Client: A tryptophan on a strand stands out at this site on the target, a SnoaL-like domain-containing protein from Cyanophyceae.

The target sequence is: MFHCYSQAQITVLRNTVVDMGFEEGIAPSKYPTEAEPLFAREQPASTKVTIEGVTEPTVLKYIEALNTDNFEAALALFTPDGALQPPFQKPIVGRDAIGAYMRTEAQGLNIMPSGGISEVLPDGSKQIKVTGKVQTPWFGVQIGMNIGWRFLLNSEGKIFFVAIDMLASPEELMNYPAA

The starting minibinder, with 75 residues, is: SNLSPEEREEIVEEAREFMREIKRYIEELLRLRRRMREEGGESEEDEEEEERLDQVIGYLIMAYRELRRIIRENQ

The two are predicted to dock like this:
């Protein structure tokens, strides 16, 4: 029984972790954890982003802005009441709230999109789905994840909604310890 | 919110314990990742296993960050 959203969310996250096979932990390592030199994020020779199948300038500029930690440029691409939905969370609404989220959770990303599809929806808005890899920092280590974005753009090309999803299914992750 | 201070404290403590558990899992997986890179071959099978490991670590990182946000919202 859930008393509030926070309790429900903790339960969802715990079920996800259990589905990945962490009920009893991972086989212990015989090697101690060593301190590793911090690695700076590698900068590409060019920050210009191209995406096979996607030419919408808003989407390209959004990714370029995040790849340079330019959150003001990224936020300017949203409608004032637009929303961003990270994995595991309900949508974050409004530029101020999205900006606070980006400054605390989206620093140091290296987004490498691979492709996407663009379509016009029945209401005249445009949906763009992008897939790719994102490297995110974790205590000096860059960890890559396969990510999907679903952008909804209004007729002026502004983002009124973007959802961010982890692409690996829990079933695929559940088989990891057996491999 | 209409939660009592005791209810908020319980949520925060549960989230903190879970974050510590997740952090331990990530640390073990990072040791495994390093071992795989030092001892593994360059076969397609080895590369796929390493990529899958990175995605598991990525899932755990995102869960850790969401729990941290839940703690902030309940303090």
């Amino acid at each position: 029984m859930f008393h509030c959203y926070s309790q429900a969310q903790i339960t969802v996250l715990r079920n996800t972790v259990v589905d990945m096979g962490f009920e009893e932990g991972i086989a212990p390592s015989k090697y101690p954890t060593e301190a590793e030199p911090l690695f700076a994020r590698e900068q590409p020779a060019s920050t210009k982003v191209t995406i096979e199948g996607v030419t919408e300038p808003t989407v390209l500029k959004y990714i370029e802005a995040l790849n340079t930690d330019n959150f003001e440029a990224a936020l300017a691409l949203f409608t004032p009441d637009g929303a961003l939905q990270p994995p595991f969370q309900k949508p974050i609404v409004g530029r101020d709230a999205i900006g606070a989220y980006m400054r605390t959770e989206a620093q140091g990303l290296n987004i490498m999109p691979s492709g996407g599809i663009s379509e016009v929806l029945p209401d005249g808005s445009k949906q763009i789905k992008v897939t790719g890899k994102v490297q995110t920092p974790w205590f000096g280590v860059q960890i890559g994840m396969n990510i999907g974005w679903r952008f909804l753009l209004n007729s002026e090309g502004k983002i009124f909604f973007v959802a961010i999803d982890m692409l690996a299914s829990p079933e695929e992750l559940m088989n990891y310890p057996a491999a | 919110s209409n939660l009592s201070p005791e209810e908020r404290e319980e949520i925060v403590e549960e989230a903190r314990e879970f974050m510590r558990e997740i952090k331990r899992y990530i640390e073990e997986l990072l040791r495994l990742r390093r071992r795989m890179r030092e001892e593994g071959g360059e076969s397609e099978e080895d590369e796929e296993e390493e990529e899958r490991l990175d995605q598991v670590i990525g899932y755990l990182i995102m869960a850790y960050r969401e729990l941290r946000r839940i703690i902030r919202e309940n303090q």

How do they meet?

Consultant: Two binder helices cover that tryptophan, W138, and a hydrophobic target surface including L13, F22 and F88. Every structure here, and every gain, loss or lack of change, is calculated rather than measured. Each design modifies the best so far, the template. Substituted residues are always the binder's, and their contact partners the target's.

Client: What do L30T, D54H, Q55Y and E66L do?

Consultant: In the template, L30 and D54 graze I143, Q55 rests on N146, and E66 hydrogen-bonds to Q89. Predicted affinity is about unchanged, so the template stays. H54 bonds to the G144 backbone and Y55 reaches M166, but L66 loses the Q89 bond. Gains and losses may cancel.

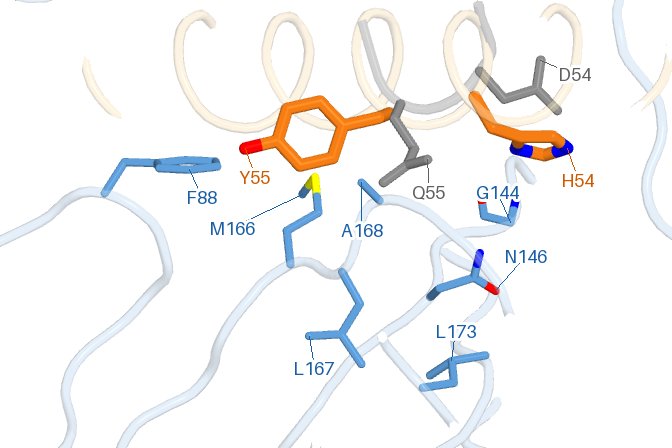
Q55Y and D54H, with old side chains gray and new ones orange, near target G144, N146 and M166 in blue. Only one of the repeated predictions is pictured each time, with dashes for its possible hydrogen bonds; the description keeps to bonds found in a majority of the models.

Client: And I26Q, R52K, V56I and R69D?

Consultant: I26 lies against W138, R52 against Y176, and V56 against F22, L173 and Y176, while R69 hydrogen-bonds to Q89. Predicted affinity decreases sharply, and the design is dropped. Its placement is too uncertain to show new contacts, though adding polarity beside W138 and reversing a charge could both hurt.

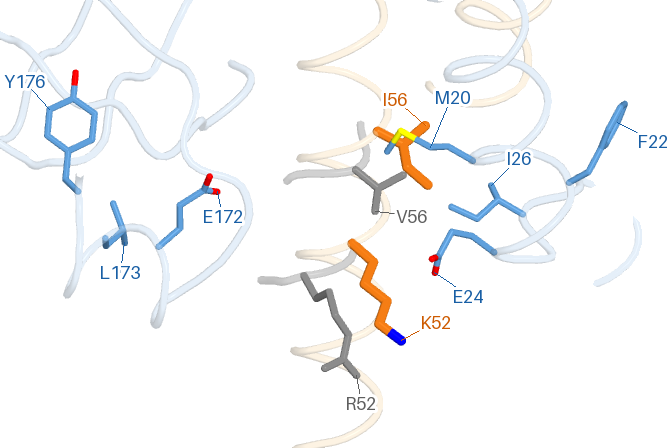
V56I and R52K, with target F22, L173 and Y176.

Client: What about E27D with Y59I?

Consultant: E27 has no lasting partner, and Y59, on the second helix, touches T16, M20, F88, M166 and L173. The pair is predicted to strengthen binding and enters the template. I59 keeps those neighbours except T16, while D27 brushes T33. A compact aliphatic side chain may suit this hydrophobic patch, but neither substitution is tested alone.

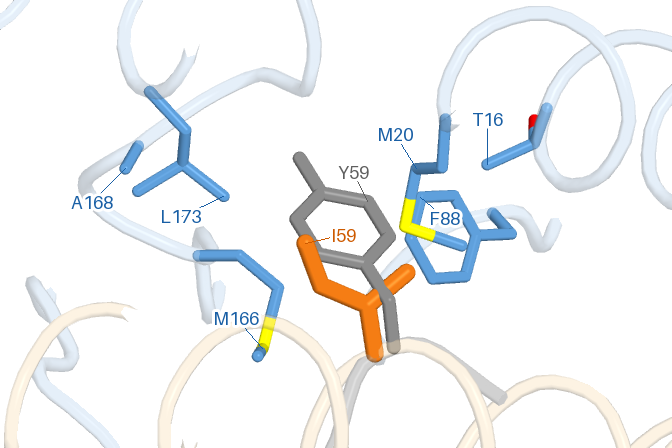
Y59I among target M20, F88, M166 and L173.

Client: How do I57A, M62F, A63M and E66A fare?

Consultant: Along the second helix, I57 touches I143, M62 touches P87, A63 grazes L13, and E66 bonds to Q89. Predicted affinity increases, and all four carry forward. F62 reaches P87, F88, M145, I147 and M166, while M63 spans L13, T16, V17 and F88. A57 retains I143, and A66 meets F88 and Q89. Fuller nonpolar packing around F88 probably outweighs the lost hydrogen bond.

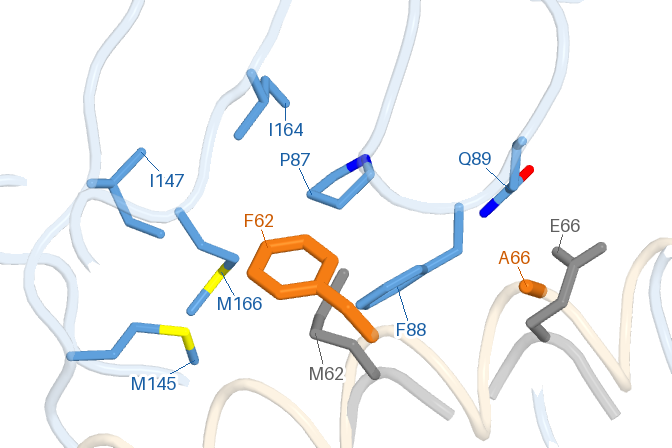
M62F and E66A beside target F88, Q89, M145 and I147.

Client: What happens with I11T, Y25R, R31D and R68T?

Consultant: I11 contacts S6 and Q7, Y25 covers V17 and F22, R31 skims S29, and R68 forms a salt bridge with E105. This design is predicted to weaken binding greatly and is discarded. R25 keeps F22 but loses V17, T11 makes only faint contact, and D31 and T68 have no stable partners. Losing both aromatic packing and a charge pair is a plausible cause.

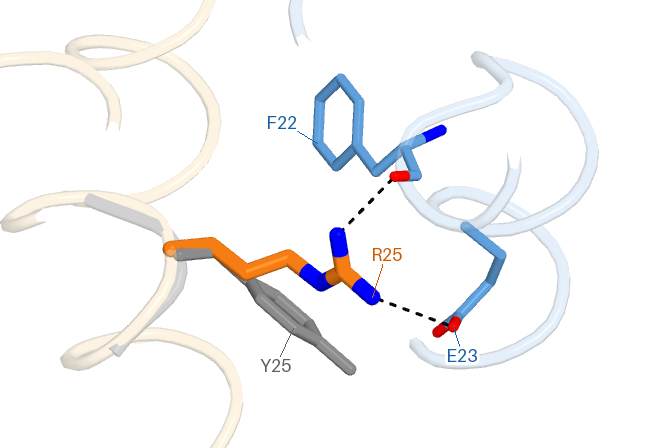
Y25R near target F22 and E23, with the old binder superimposed on the new pose.

Client: And F18L with V56S?

Consultant: F18, on the first helix, covers L13, R14 and V17, and V56 sits against F22 and L173. Predicted affinity decreases, so the template stands. L18 gives up V17, and S56 merely grazes M20. A small polar serine probably suits that oily surface poorly, though the two effects are not separated.

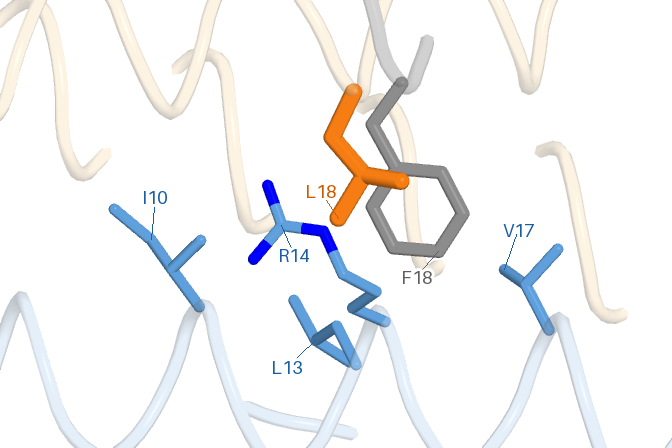
F18L beside target L13, R14 and V17.

Client: What of I11T, E14L, E28R and E51P?

Consultant: I11 touches S6 and Q7, E14 makes a salt bridge with R14, E28 brushes I26, and E51 hydrogen-bonds to N146. The set is predicted to weaken binding and is left behind. T11 gains a bond to Q7, but the R14 bridge and the N146 bond disappear. Those losses may matter, and proline can also disrupt a helix.

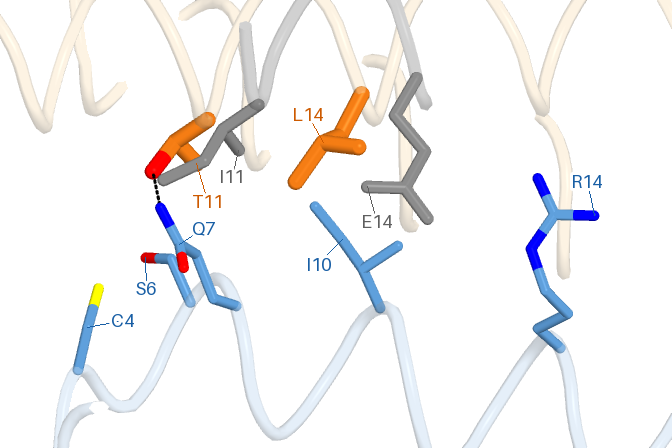
I11T and E14L near target Q7, I10 and R14.

Client: Suppose the design has I61V, R65Y, R69Y and I70M?

Consultant: I61 contacts W138 and I143, and I70 contacts Q9 and I10. R65 bonds to E105 and T136, and R69 to Q89 and nearby backbone. Predicted affinity decreases, and nothing carries forward. M70 adds S6, but V61 loses I143, and both tyrosines pack without the arginines' bonds. This polar region seems to prefer arginine's charge and multiple hydrogen-bond donors.

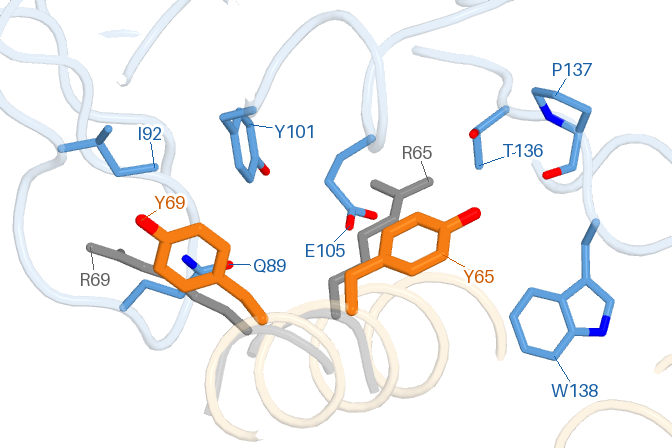
R65Y and R69Y with target Q89, Y101, E105 and T136.

Client: How about K23Q and L32R?

Consultant: K23 lies along W138 and F139, while L32 has no regular partner. Predicted affinity holds roughly level, and the template is retained. Q23 touches the same rings, and R32 only skims Y176 and P177. The contact at binder position 23 apparently needs no positive charge.

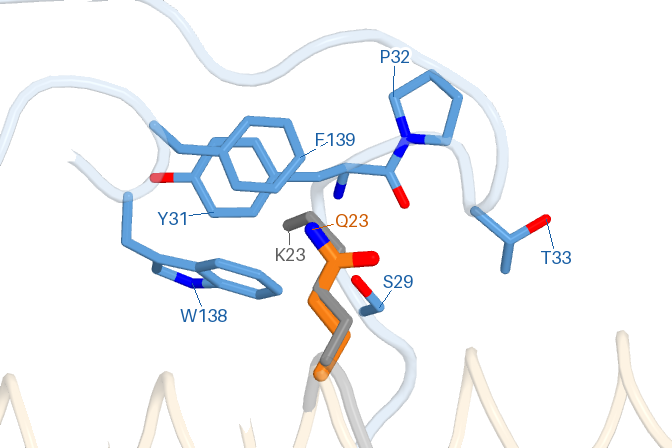
K23Q beside target W138 and F139.

Client: What follows from F18Y and L60W?

Consultant: F18 covers L13, R14 and V17, and L60 nestles against M20 and F22. These substitutions are predicted to weaken binding and are not kept. The binder shifts, leaving Y18 with L13 alone and putting W60 against Y5. The larger side chains may not fit the original arrangement.

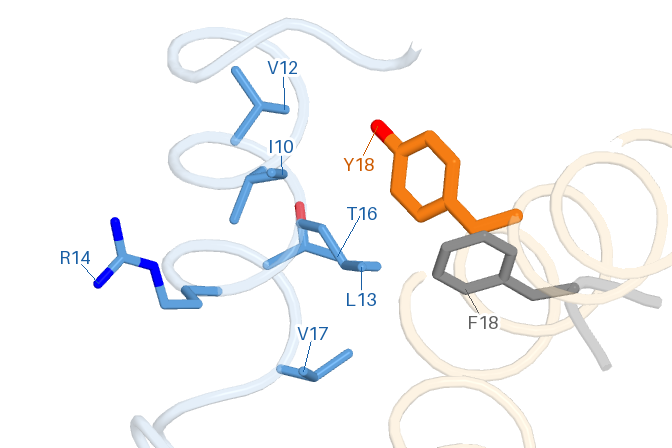
F18Y with target L13, R14 and V17.

Client: And R31S with R34Q?

Consultant: These first-helix arginines just reach S29 and E36, respectively. There is little change in predicted affinity, so the template remains. Neither replacement holds a target contact, which suggests those light touches contribute little.

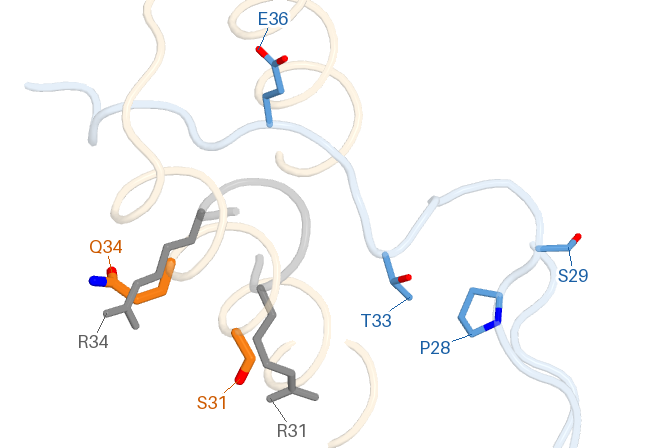
R31S and R34Q near target S29 and E36.

Client: What do I11V and R72I bring?

Consultant: I11 rests on S6 and Q7, and R72 grazes T104. Predicted binding is much the same, and neither is adopted. V11 makes looser contact and I72 has no steady partner, so these peripheral positions seem to tolerate some trimming.

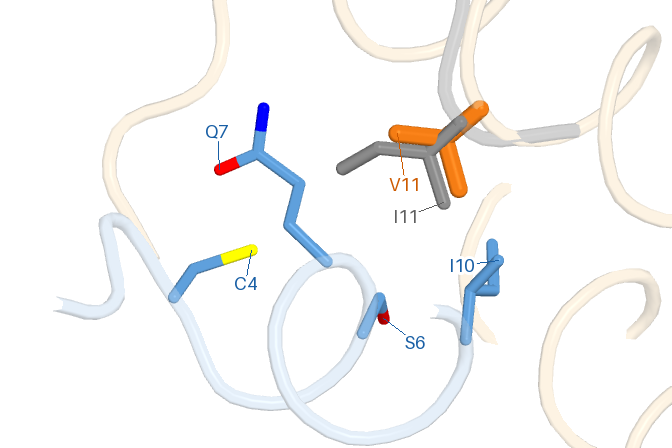
I11V beside target S6, Q7 and I10.

Client: What about F18L, L29M, D54S and I61L?

Consultant: F18 covers L13, R14 and V17, L29 meets F22, D54 skims I143 and G144, and I61 contacts W138 and I143. Predicted affinity increases, making this the template. L18 again loses V17, while the other three keep their partners. Binder A15, I22 and E28 now pack against target I10, V17 and I26, respectively, so the first helix may settle better. F18L also appears in a design with lower predicted affinity, so the credit belongs to the combination.

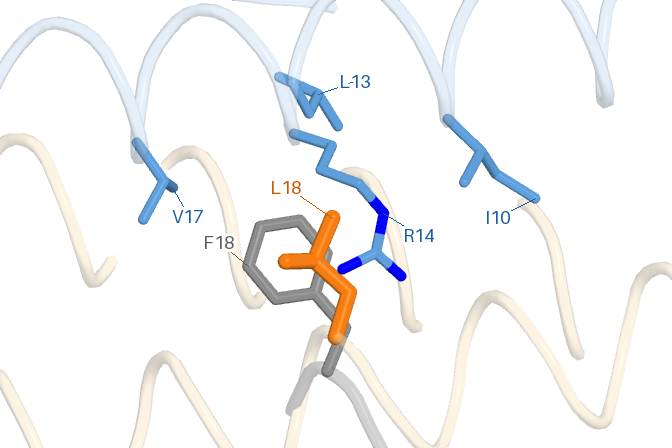
F18L among target I10, L13, R14 and V17.

Client: How does a design with L3K, I26L, R33K and R52H do?

Consultant: L3 touches C4 and I26 touches W138, while R33 and R52 hydrogen-bond to the backbones of Q142 and L173. A large decrease in predicted affinity rules it out. K3 moves to H3, L26 adds I143, K33 moves to L38, and H52 loses steady contact. Both backbone bonds vanish, perhaps because the replacements lack arginine's reach.

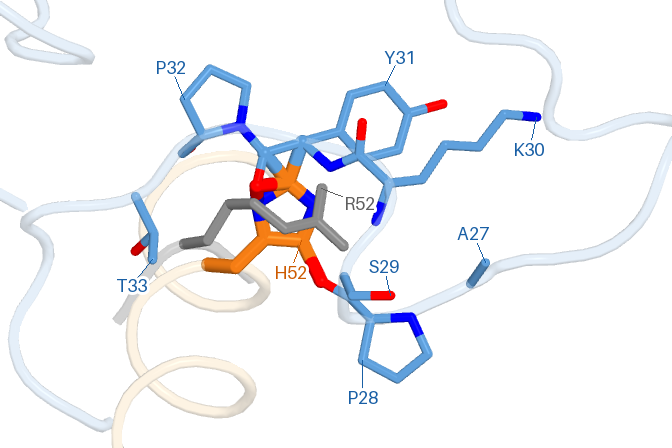
R52H with the target stretch from A27 to T33.

Client: And E14D, A57I, I59Y and F62M?

Consultant: E14 touches I10, A57 touches I143, and I59 and F62 share F88 and M166, with F62 also reaching I147. The design is predicted to weaken binding, so the template stays. D14 and I57 keep their partners, Y59 adds M20, and M62 loses I147. Three of these restore starting residues, which may undo a better fit in the hydrophobic centre.

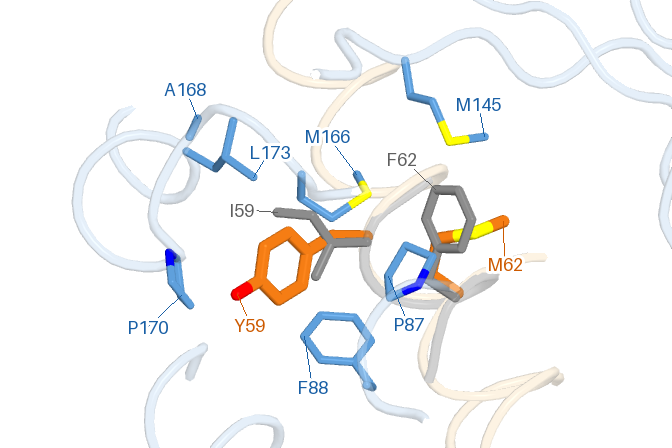
I59Y and F62M near target F88, M145, M166 and L173.

Client: What happens with E51Y and F62L?

Consultant: E51 bonds to N146, and F62 sits among P87, F88, M145, I147 and M166. Predicted affinity hardly moves, and the template is unchanged. Y51 preserves the N146 bond, and L62 keeps every neighbour but I147. Leucine may be adequate here, or the tyrosine's added packing on N146 may compensate.

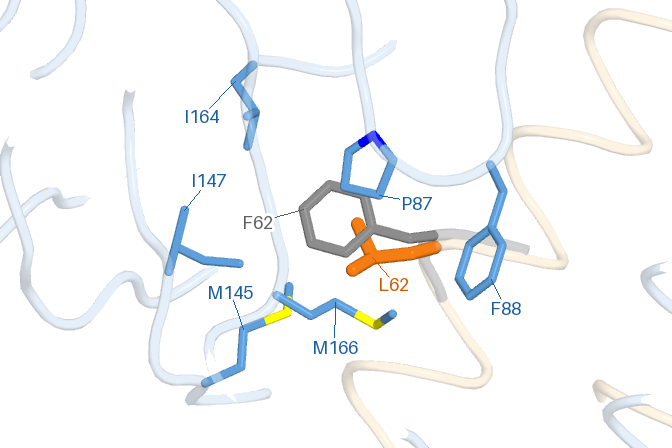
F62L among target F88, M145, I147 and M166.

Client: And R37F with S54T?

Consultant: R37 has no persistent partner, and S54 lightly touches I143 and G144. Predicted affinity decreases, and the pair is set aside. F37 gains F39 and R41, and T54 packs against G144, which does not explain the decline. Binder R33 and R52 lose their bonds to the target backbone, however, and that may cost more than the packing adds.

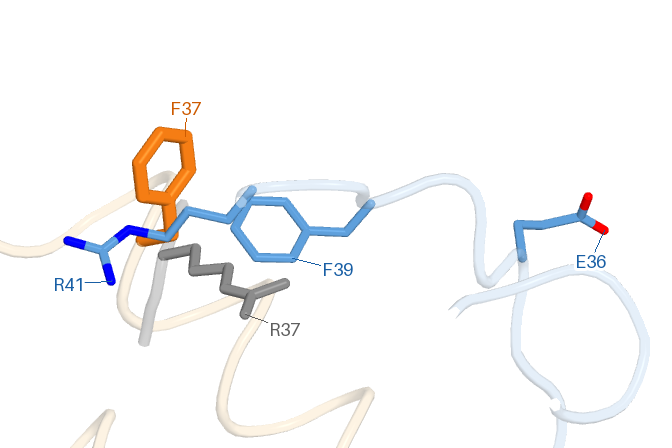
R37F near target E36, F39 and R41.

Client: Which design is best overall?

Consultant: The one carrying F18L, E27D, L29M, D54S, I57A, Y59I, I61L, M62F, A63M and E66A. Its predicted affinity is far above that of the start, and its interface is modelled with confidence.

Its sequence is: SNLSPEEREEIVEEARELMREIKRYIDEMLRLRRRMREEGGESEEDEEEEERLSQVAGILLFMYRALRRIIRENQ

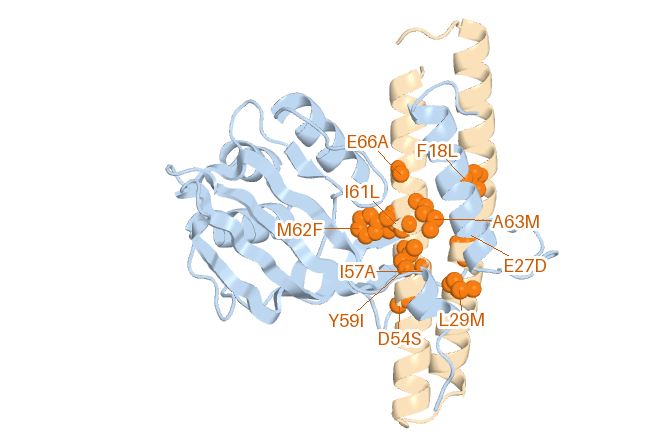
The whole final complex, with the target pale blue, the binder pale orange, and side chains that differ from the start as orange spheres.

Client: So what does this target want from a binder?

Consultant: The predictions favor a closely fitted hydrophobic centre. Binder I59, F62, M63 and a small A66 surround target F88, with leucine a possible alternative at 62. Binder Y25, M29, V56 and L60 cover target F22, while binder I26 and L61 give target W138 aliphatic partners.

Around that centre, they favor arginines at binder positions 33, 52, 65, 68 and 69, bonding to target backbone, Q89 or E105, and a side chain at 51 that can hydrogen-bond to target N146. Binder positions 23, 32, 34 and 72 look more forgiving.

They disfavor polar or charged replacements at 25 and 56, extra bulk at 18 and 60 together, proline at 51, and trading arginine's bonds for aromatic packing. Because the substitutions come in groups, each preference remains an inference.